Researcher: The target is the terminase small subunit from an unclassified Caudoviricetes virus.

Target sequence: MSDLQRIERGHKRAMGWMKNNPGRPMPAHIKRSLNEFHALEELRLQQQDKRALEDWERDPRPVEEKGVPPVPSGRQVVLPPHLAHGMIRALAELNARQEAANG

Starting antibody Fv, numbered sequentially along each chain: VH: EVQLVESGGGLVQPGGSLRLSCAASEFTISNYVMSWVRQAPGKGLEWVSVIIRSRYVAYADSVKGRFTISRDSSKNTLYLQMNSLRAEDTAVYYCAREEYNGGFAYWGQGTLVTVSS VL: DIQMTQPPSPLFASVGDRVTITCRASQSIIAKLAWYQQKPGKAPKLLIYKAWNLQSGVPSRFSGSGSETEFTLTISSLQPDDFATYYCQQYYRFPYTFGQGTKVEIK

A model of the two together, with the target as the first chain:
Amino acid sequence: MSDLQRIERGHKRAMGWMKNNPGRPMPAHIKRSLNEFHALEELRLQQQDKRALEDWERDPRPVEEKGVPPVPSGRQVVLPPHLAHGMIRALAELNARQEAANG
Amino acid sequence: EVQLVESGGGLVQPGGSLRLSCAASEFTISNYVMSWVRQAPGKGLEWVSVIIRSRYVAYADSVKGRFTISRDSSKNTLYLQMNSLRAEDTAVYYCAREEYNGGFAYWGQGTLVTVSS
Amino acid sequence: DIQMTQPPSPLFASVGDRVTITCRASQSIIAKLAWYQQKPGKAPKLLIYKAWNLQSGVPSRFSGSGSETEFTLTISSLQPDDFATYYCQQYYRFPYTFGQGTKVEIK
């Protein structure tokens, strides 16, 4: 099971738990699953912001024609080093899945 | 203790300009994400602008092109330059420090800006 | 832009009541949600960050829950000090946006 599949399964389980236990304090393992999925989504947003800025910078037109540079959509995320490889692999797989679906 | 003190509010005619200041104490303002948030009399909270420690700024659509957020690290002070003021800009303006995990934990007392003929 | 929707104001309650205030986001904000309390003439006070984390110095009768698009703030036993207006706010994407506020008033 890939890192992406594990993260997605954990998120689905956590969302199901919350639906079935409204108003109850969340157990630590549910919080961990949500936090892991949320970190992946934050990295995806960061990647989108970075690509948008890079595309704007590569556009050779004068600033007066191409407009203002894109702003970040949110705050930057800094991953703990021990999570970085798994999250990077999960993000790469997500991107590959998205390209295949669009293609 | 962390403190934020806004100043520079007052009465201004439509089309006028005003600069708000937010003096920070007990922390270095350039190390934090800082925002301006406003509240029209009797109304809810509206986020206005943010500056992220290095060079990124963002604005609410209602103020883009008219308002400029900036800071002066030597004075440990955040600014909001407001040009082309309109009646709908009338509000109490707060500066706020965003915490690492999110949320505005520290706010100033606010400074009132009234835009009226 | 992400719209944050809170229930109609005011919400009438009595001391001792369990009070639940909801907040809905127009798209997923994961858990990038804060709750604030505001009393007349004062700056907002942060209660909850990251949807379910209690800010330091906030009484334990306050709690938060939710993820993605639906969130709740709960006051387990309303105290006289809790009559105020409550705002949710997303910090997932700029522009940051607040709900319209829910005023808790004495019944």

Modeller: All structures and binding effects here are computed, and only experiments could confirm them.

Researcher: In the first round, is predicted binding lower or higher after VL A31L/Y91H?

Modeller: Neither; essentially the same. In CDR-L1, leucine packs against target L34 and H38, where alanine only grazed H38. In CDR-L3, histidine loses a faint contact with target R75. The starting design remains the reference.

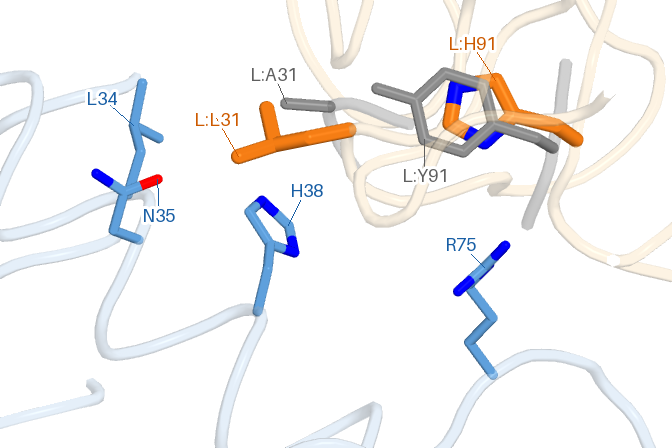
VL A31L/Y91H near target L34, H38 and R75, with old side chains gray, new ones orange and target residues blue. Here and below, any dashes link polar atoms that lie close in one sampled model; the description keeps to bonds found in a majority of the models.

Researcher: Is VL A31D/F94P predicted to be a poorer binder than the reference?

Modeller: No, a better one, and it becomes the reference. Aspartate packs against target H38 and hydrogen-bonds to it, despite the like charge of target E42 nearby. Proline, in CDR-L3, gives up a backbone hydrogen bond to target S73 and packing on G74. The new bond plausibly helps, but this round cannot separate the mutations.

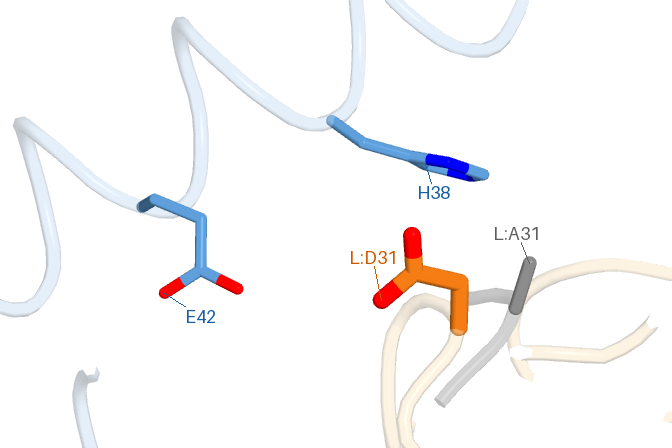
VL A31D with target H38 and E42.

Researcher: Is VH Y100K/VL Y91I likely to hurt the interaction?

Modeller: No, it probably stays the same. VH 100, in CDR-H3, only brushes the target around R75 with either residue, and VL 91 loses most of its packing on that arginine. Neither tyrosine seems essential.

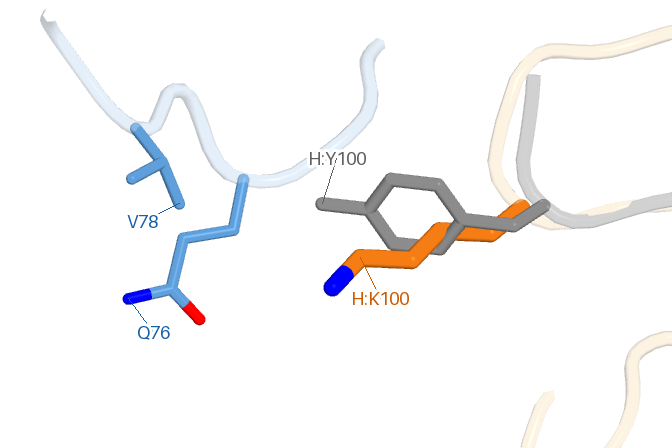
VH Y100K with target Q76 and V78.

Researcher: With VL I30V, would predicted binding suffer?

Modeller: Yes, it would. This CDR-L1 isoleucine rests against H38 and E41 on a target helix. Valine, one carbon shorter, keeps only H38, so reach appears to matter.

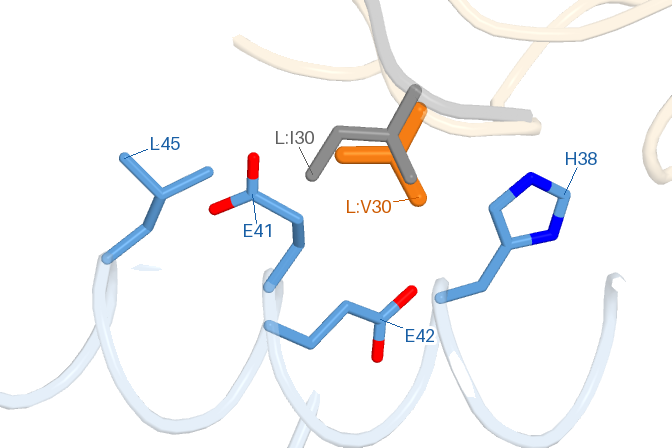
VL I30V with target H38, E41, E42 and L45.

Researcher: Is modelled binding lower or higher after VL I30T?

Modeller: Far lower. The variant has no reliable docked position, so its contacts are unknown. Threonine is about valine's size but polar, which suggests that losing nonpolar surface adds to the cost of shortening.

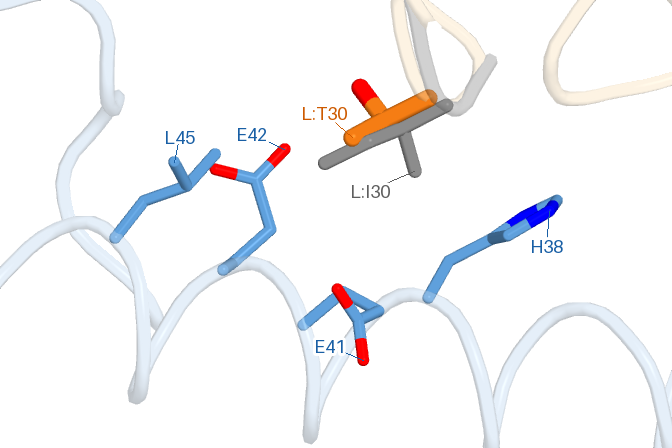
VL I30T laid onto the earlier design's pose, with target H38, E41, E42 and L45.

Researcher: Is VL K32Y expected to be a poorer binder?

Modeller: No, an equivalent one. In CDR-L1, the salt bridge to target E42 gives way to a hydrogen bond and packing. VL K50 now pairs with that glutamate, perhaps compensating. The reference keeps its lysine.

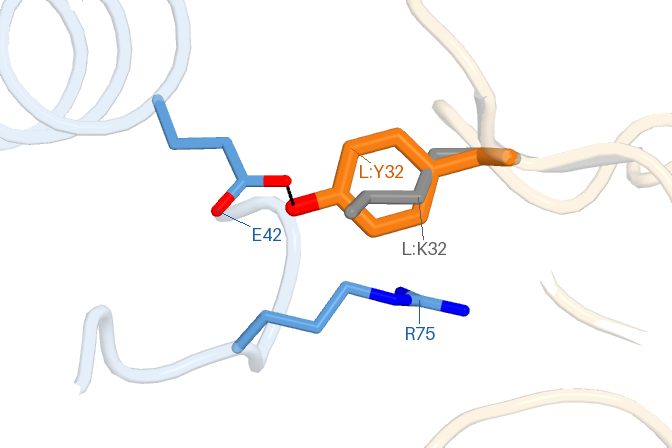
VL K32Y with target E42 and R75.

Researcher: Is VH E98N/N101A, in CDR-H3, likely to weaken binding?

Modeller: No, it probably stays level. Asparagine drops the salt bridge to target R75, and VH 101 has no lasting contact either way. New packing by VH Y56 on target P69 and VH Y100 on target R75 may offset the loss.

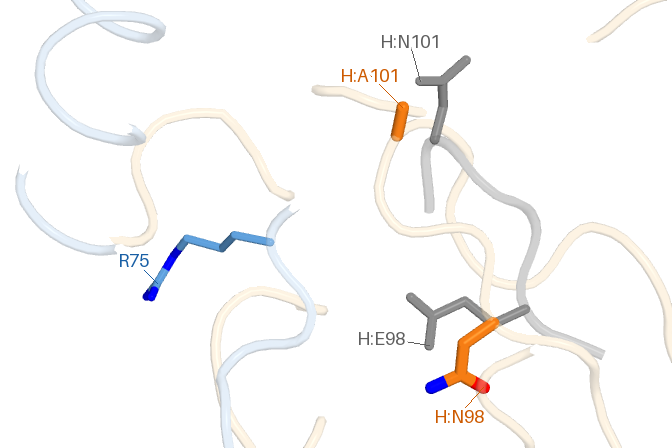
VH E98N/N101A with target R75.

Researcher: With VH I52V/VL W52V, would predicted binding suffer?

Modeller: Yes, severely, and the complex cannot be placed with confidence. VH I52 only skims target V71, whereas the CDR-L2 tryptophan spreads over target M26, K31 and N35. Losing that broad ring is the likelier cause, though neither mutation appears alone.

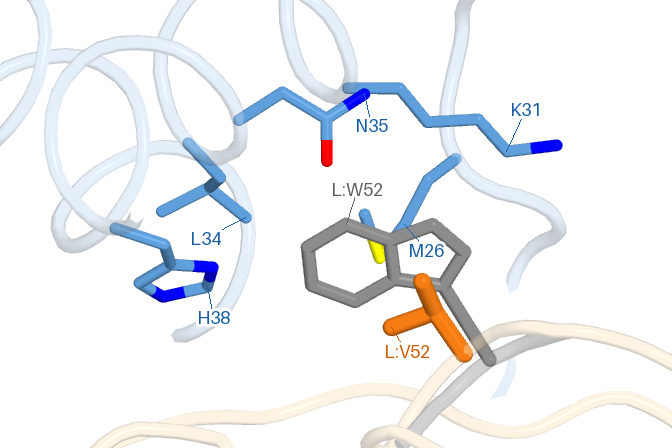
VL W52V laid onto the earlier design's pose, with target M26, K31, L34, N35 and H38.

Researcher: Is computed binding lower or higher after VH Y56H/VL I30V?

Modeller: Far lower, with no dependable pose. VH Y56, in CDR-H2, lies against target P72, and aromatic faces suit proline rings. VL I30V alone costs less, so the smaller, more polar histidine probably adds damage.

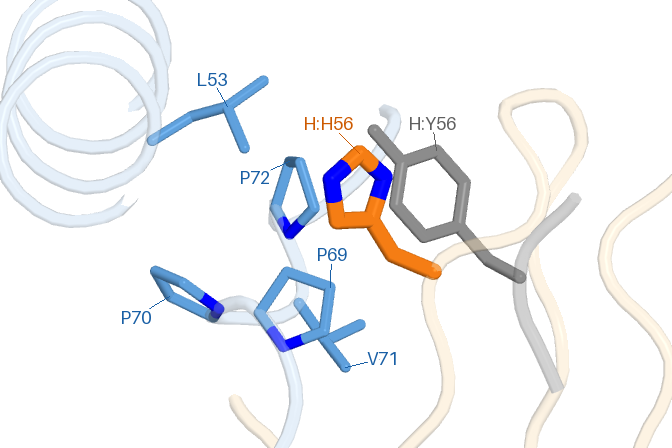
VH Y56H with target L53 and P69 through P72.

Researcher: Is VL Y92L predicted to be a poorer binder?

Modeller: No, a far better one, and it is the new reference. Both side chains pack from CDR-L3 onto target L45. Meanwhile, framework VL S67 gains a hydrogen bond to target H11 and packing on M15, and VL E68 settles against target H11. A compact aliphatic residue may let the whole chain sit better, though the local contact does not explain so large a gain.

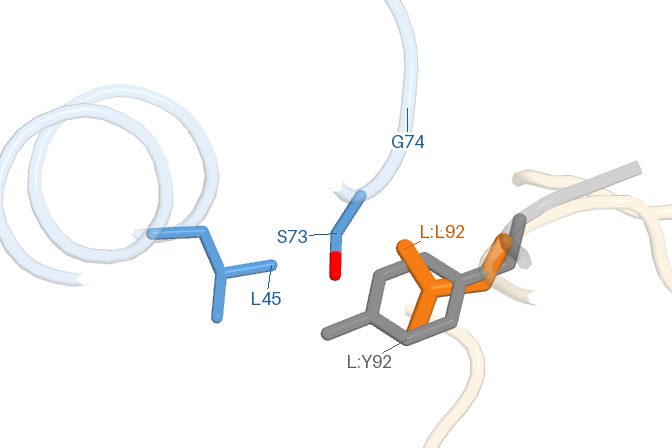
VL Y92L with target L45, S73 and G74.

Researcher: Is VL D31L/R93Q likely to hurt the interaction?

Modeller: Yes, it likely hurts it badly. Leucine still touches target H38 but cannot hydrogen-bond to it, and glutamine loses the CDR-L3 arginine's light contacts with target L45 and S73. VL W52 also leaves target H38, and VL S67 loses its new contacts. Either mutation could contribute.

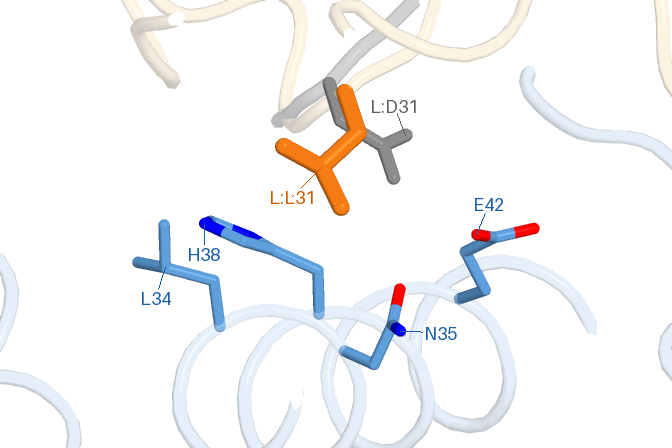
VL D31L with target L34, N35, H38 and E42.

Researcher: With VL S28A, would modelled binding suffer?

Modeller: No, it would hold steady. This CDR-L1 serine only just reaches target E41, so removing its hydroxyl apparently costs little.

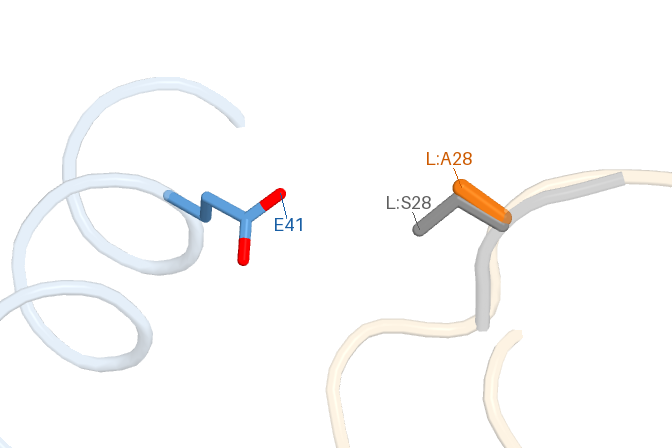
VL S28A with target E41.

Researcher: Is predicted binding lower or higher after VH V57I?

Modeller: Essentially the same. Both residues sit in CDR-H2 at the fringe of target V71, and the extra carbon finds no new partner.

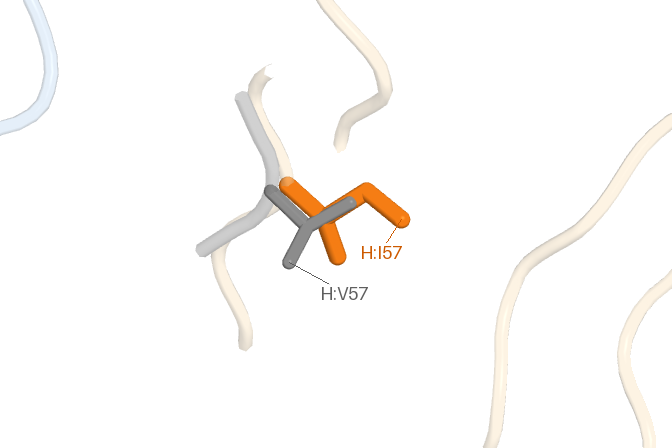
VH V57I, with no target residue close enough to be drawn.

Researcher: Is VL K32F expected to be a poorer binder?

Modeller: No, an equivalent one. Phenylalanine packs on target E42, and VL K50 again supplies the salt bridge. As with tyrosine, a positive charge at VL 32 looks dispensable.

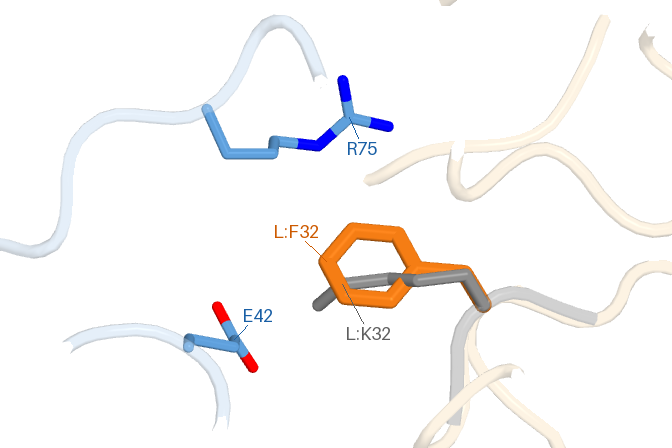
VL K32F with target E42 and R75.

Researcher: Is VL D31S likely to weaken the interaction?

Modeller: Yes, it likely does. Serine keeps the packing on target H38 but loses the hydrogen bond, while VL E68 replaces VL S67 at target H11 and M15. This single mutation suggests aspartate is worth its possible repulsion from target E42.

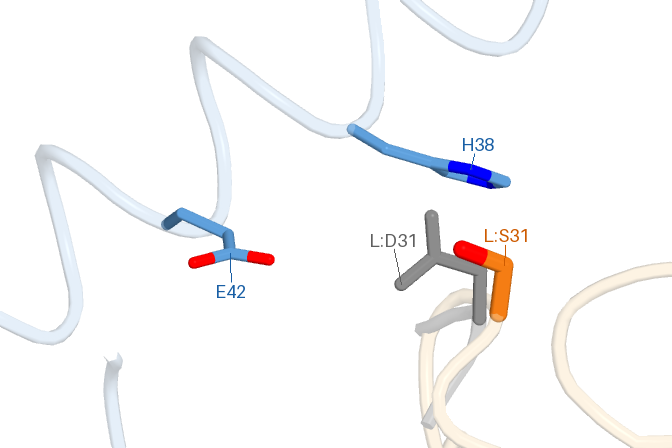
VL D31S with target H38 and E42.

Researcher: With VH Y100Q/VL K32H, would predicted binding suffer?

Modeller: No, it would improve, and both mutations enter the reference. Glutamine gives up the packing and backbone hydrogen bond that VH Y100 makes with target R75 at this stage. Histidine trades the salt bridge to target E42 for a hydrogen bond and packs on both E42 and R75, while VL L92 gains target S73. Spanning helix and loop may help, but the credit belongs to the pair.

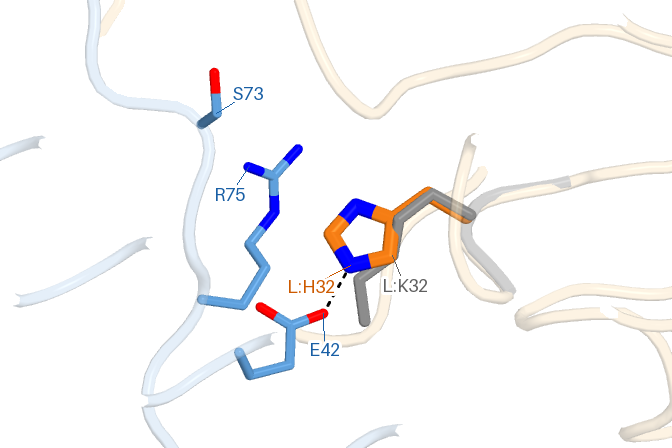
VL K32H with target E42, S73 and R75.

Researcher: Is computed binding lower or higher after VH E98R/VL D31S?

Modeller: Far lower. Arginine replaces the salt bridge to target R75 with a like charge, and VL H32 loses its packing there. Serine does hydrogen-bond to target H38 this time, though alone it was unfavorable. Since the earlier variant with neutral VH N98 held level, charge reversal plausibly deepens the loss.

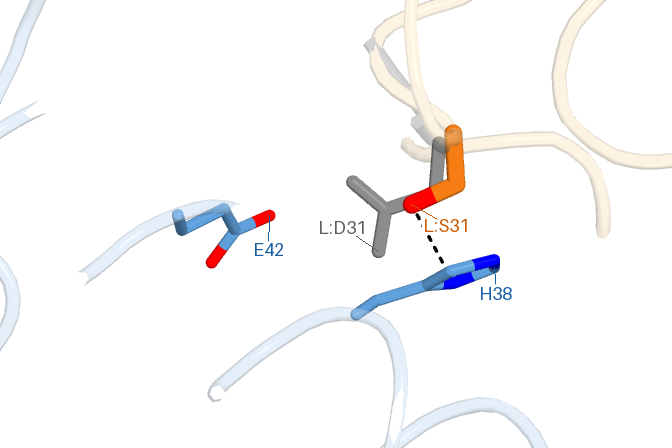
VL D31S with target H38 and E42.

Researcher: Is VL I30R predicted to be a poorer binder?

Modeller: Yes, much poorer. Arginine keeps target H38 and E41 and adds a salt bridge to E42, but loses the isoleucine's contact with L45. Across the interface, VH Y56 comes off target P69, P70 and P72. The long, charged side chain may shift the antibody at a cost the salt bridge cannot repay.

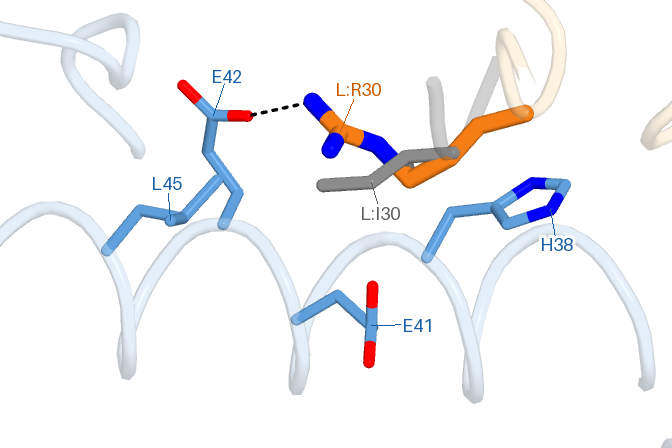
VL I30R with target H38, E41, E42 and L45.

Researcher: Which design is best overall?

Modeller: The one carrying VH Y100Q and VL A31D/K32H/Y92L/F94P. It is predicted to bind far better than the start, with a confidently modelled interface.

Final sequence: VH: EVQLVESGGGLVQPGGSLRLSCAASEFTISNYVMSWVRQAPGKGLEWVSVIIRSRYVAYADSVKGRFTISRDSSKNTLYLQMNSLRAEDTAVYYCAREEQNGGFAYWGQGTLVTVSS VL: DIQMTQPPSPLFASVGDRVTITCRASQSIIDHLAWYQQKPGKAPKLLIYKAWNLQSGVPSRFSGSGSETEFTLTISSLQPDDFATYYCQQYLRPPYTFGQGTKVEIK

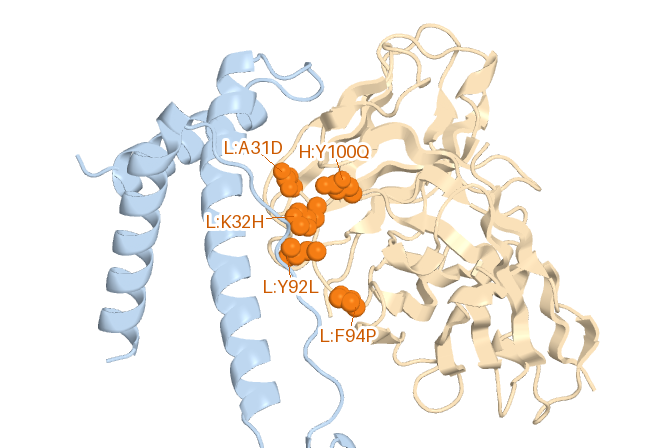
The whole final complex, with the target pale blue, the binder pale orange and side chains that differ from the start as orange spheres.

Researcher: What does this target want from a binder?

Modeller: The predictions favor close packing along the helical face around target H38. That means isoleucine at VL 30 against target H38, E41 and L45, and aspartate at VL 31 to hydrogen-bond with H38. Leucine is strongly preferred to tyrosine at VL 92. Tryptophan at VL 52, covering target M26, K31, L34 and H38, looks worth keeping, as does tyrosine at VH 56 along target P69 to P72, though the evidence for both comes from paired mutations.

VL 32 accepts lysine or an aromatic ring beside target E42, with histidine in the best design. VH 98 suits glutamate opposite target R75, although that salt bridge seems expendable. Peripheral VL 28 and VH 57 tolerate conservative changes.

The predictions argue against shorter, polar or charged residues at VL 30, replacing the VL 31 aspartate with serine or leucine, and probably shrinking VL W52 or VH Y56 or putting a positive charge at VH 98.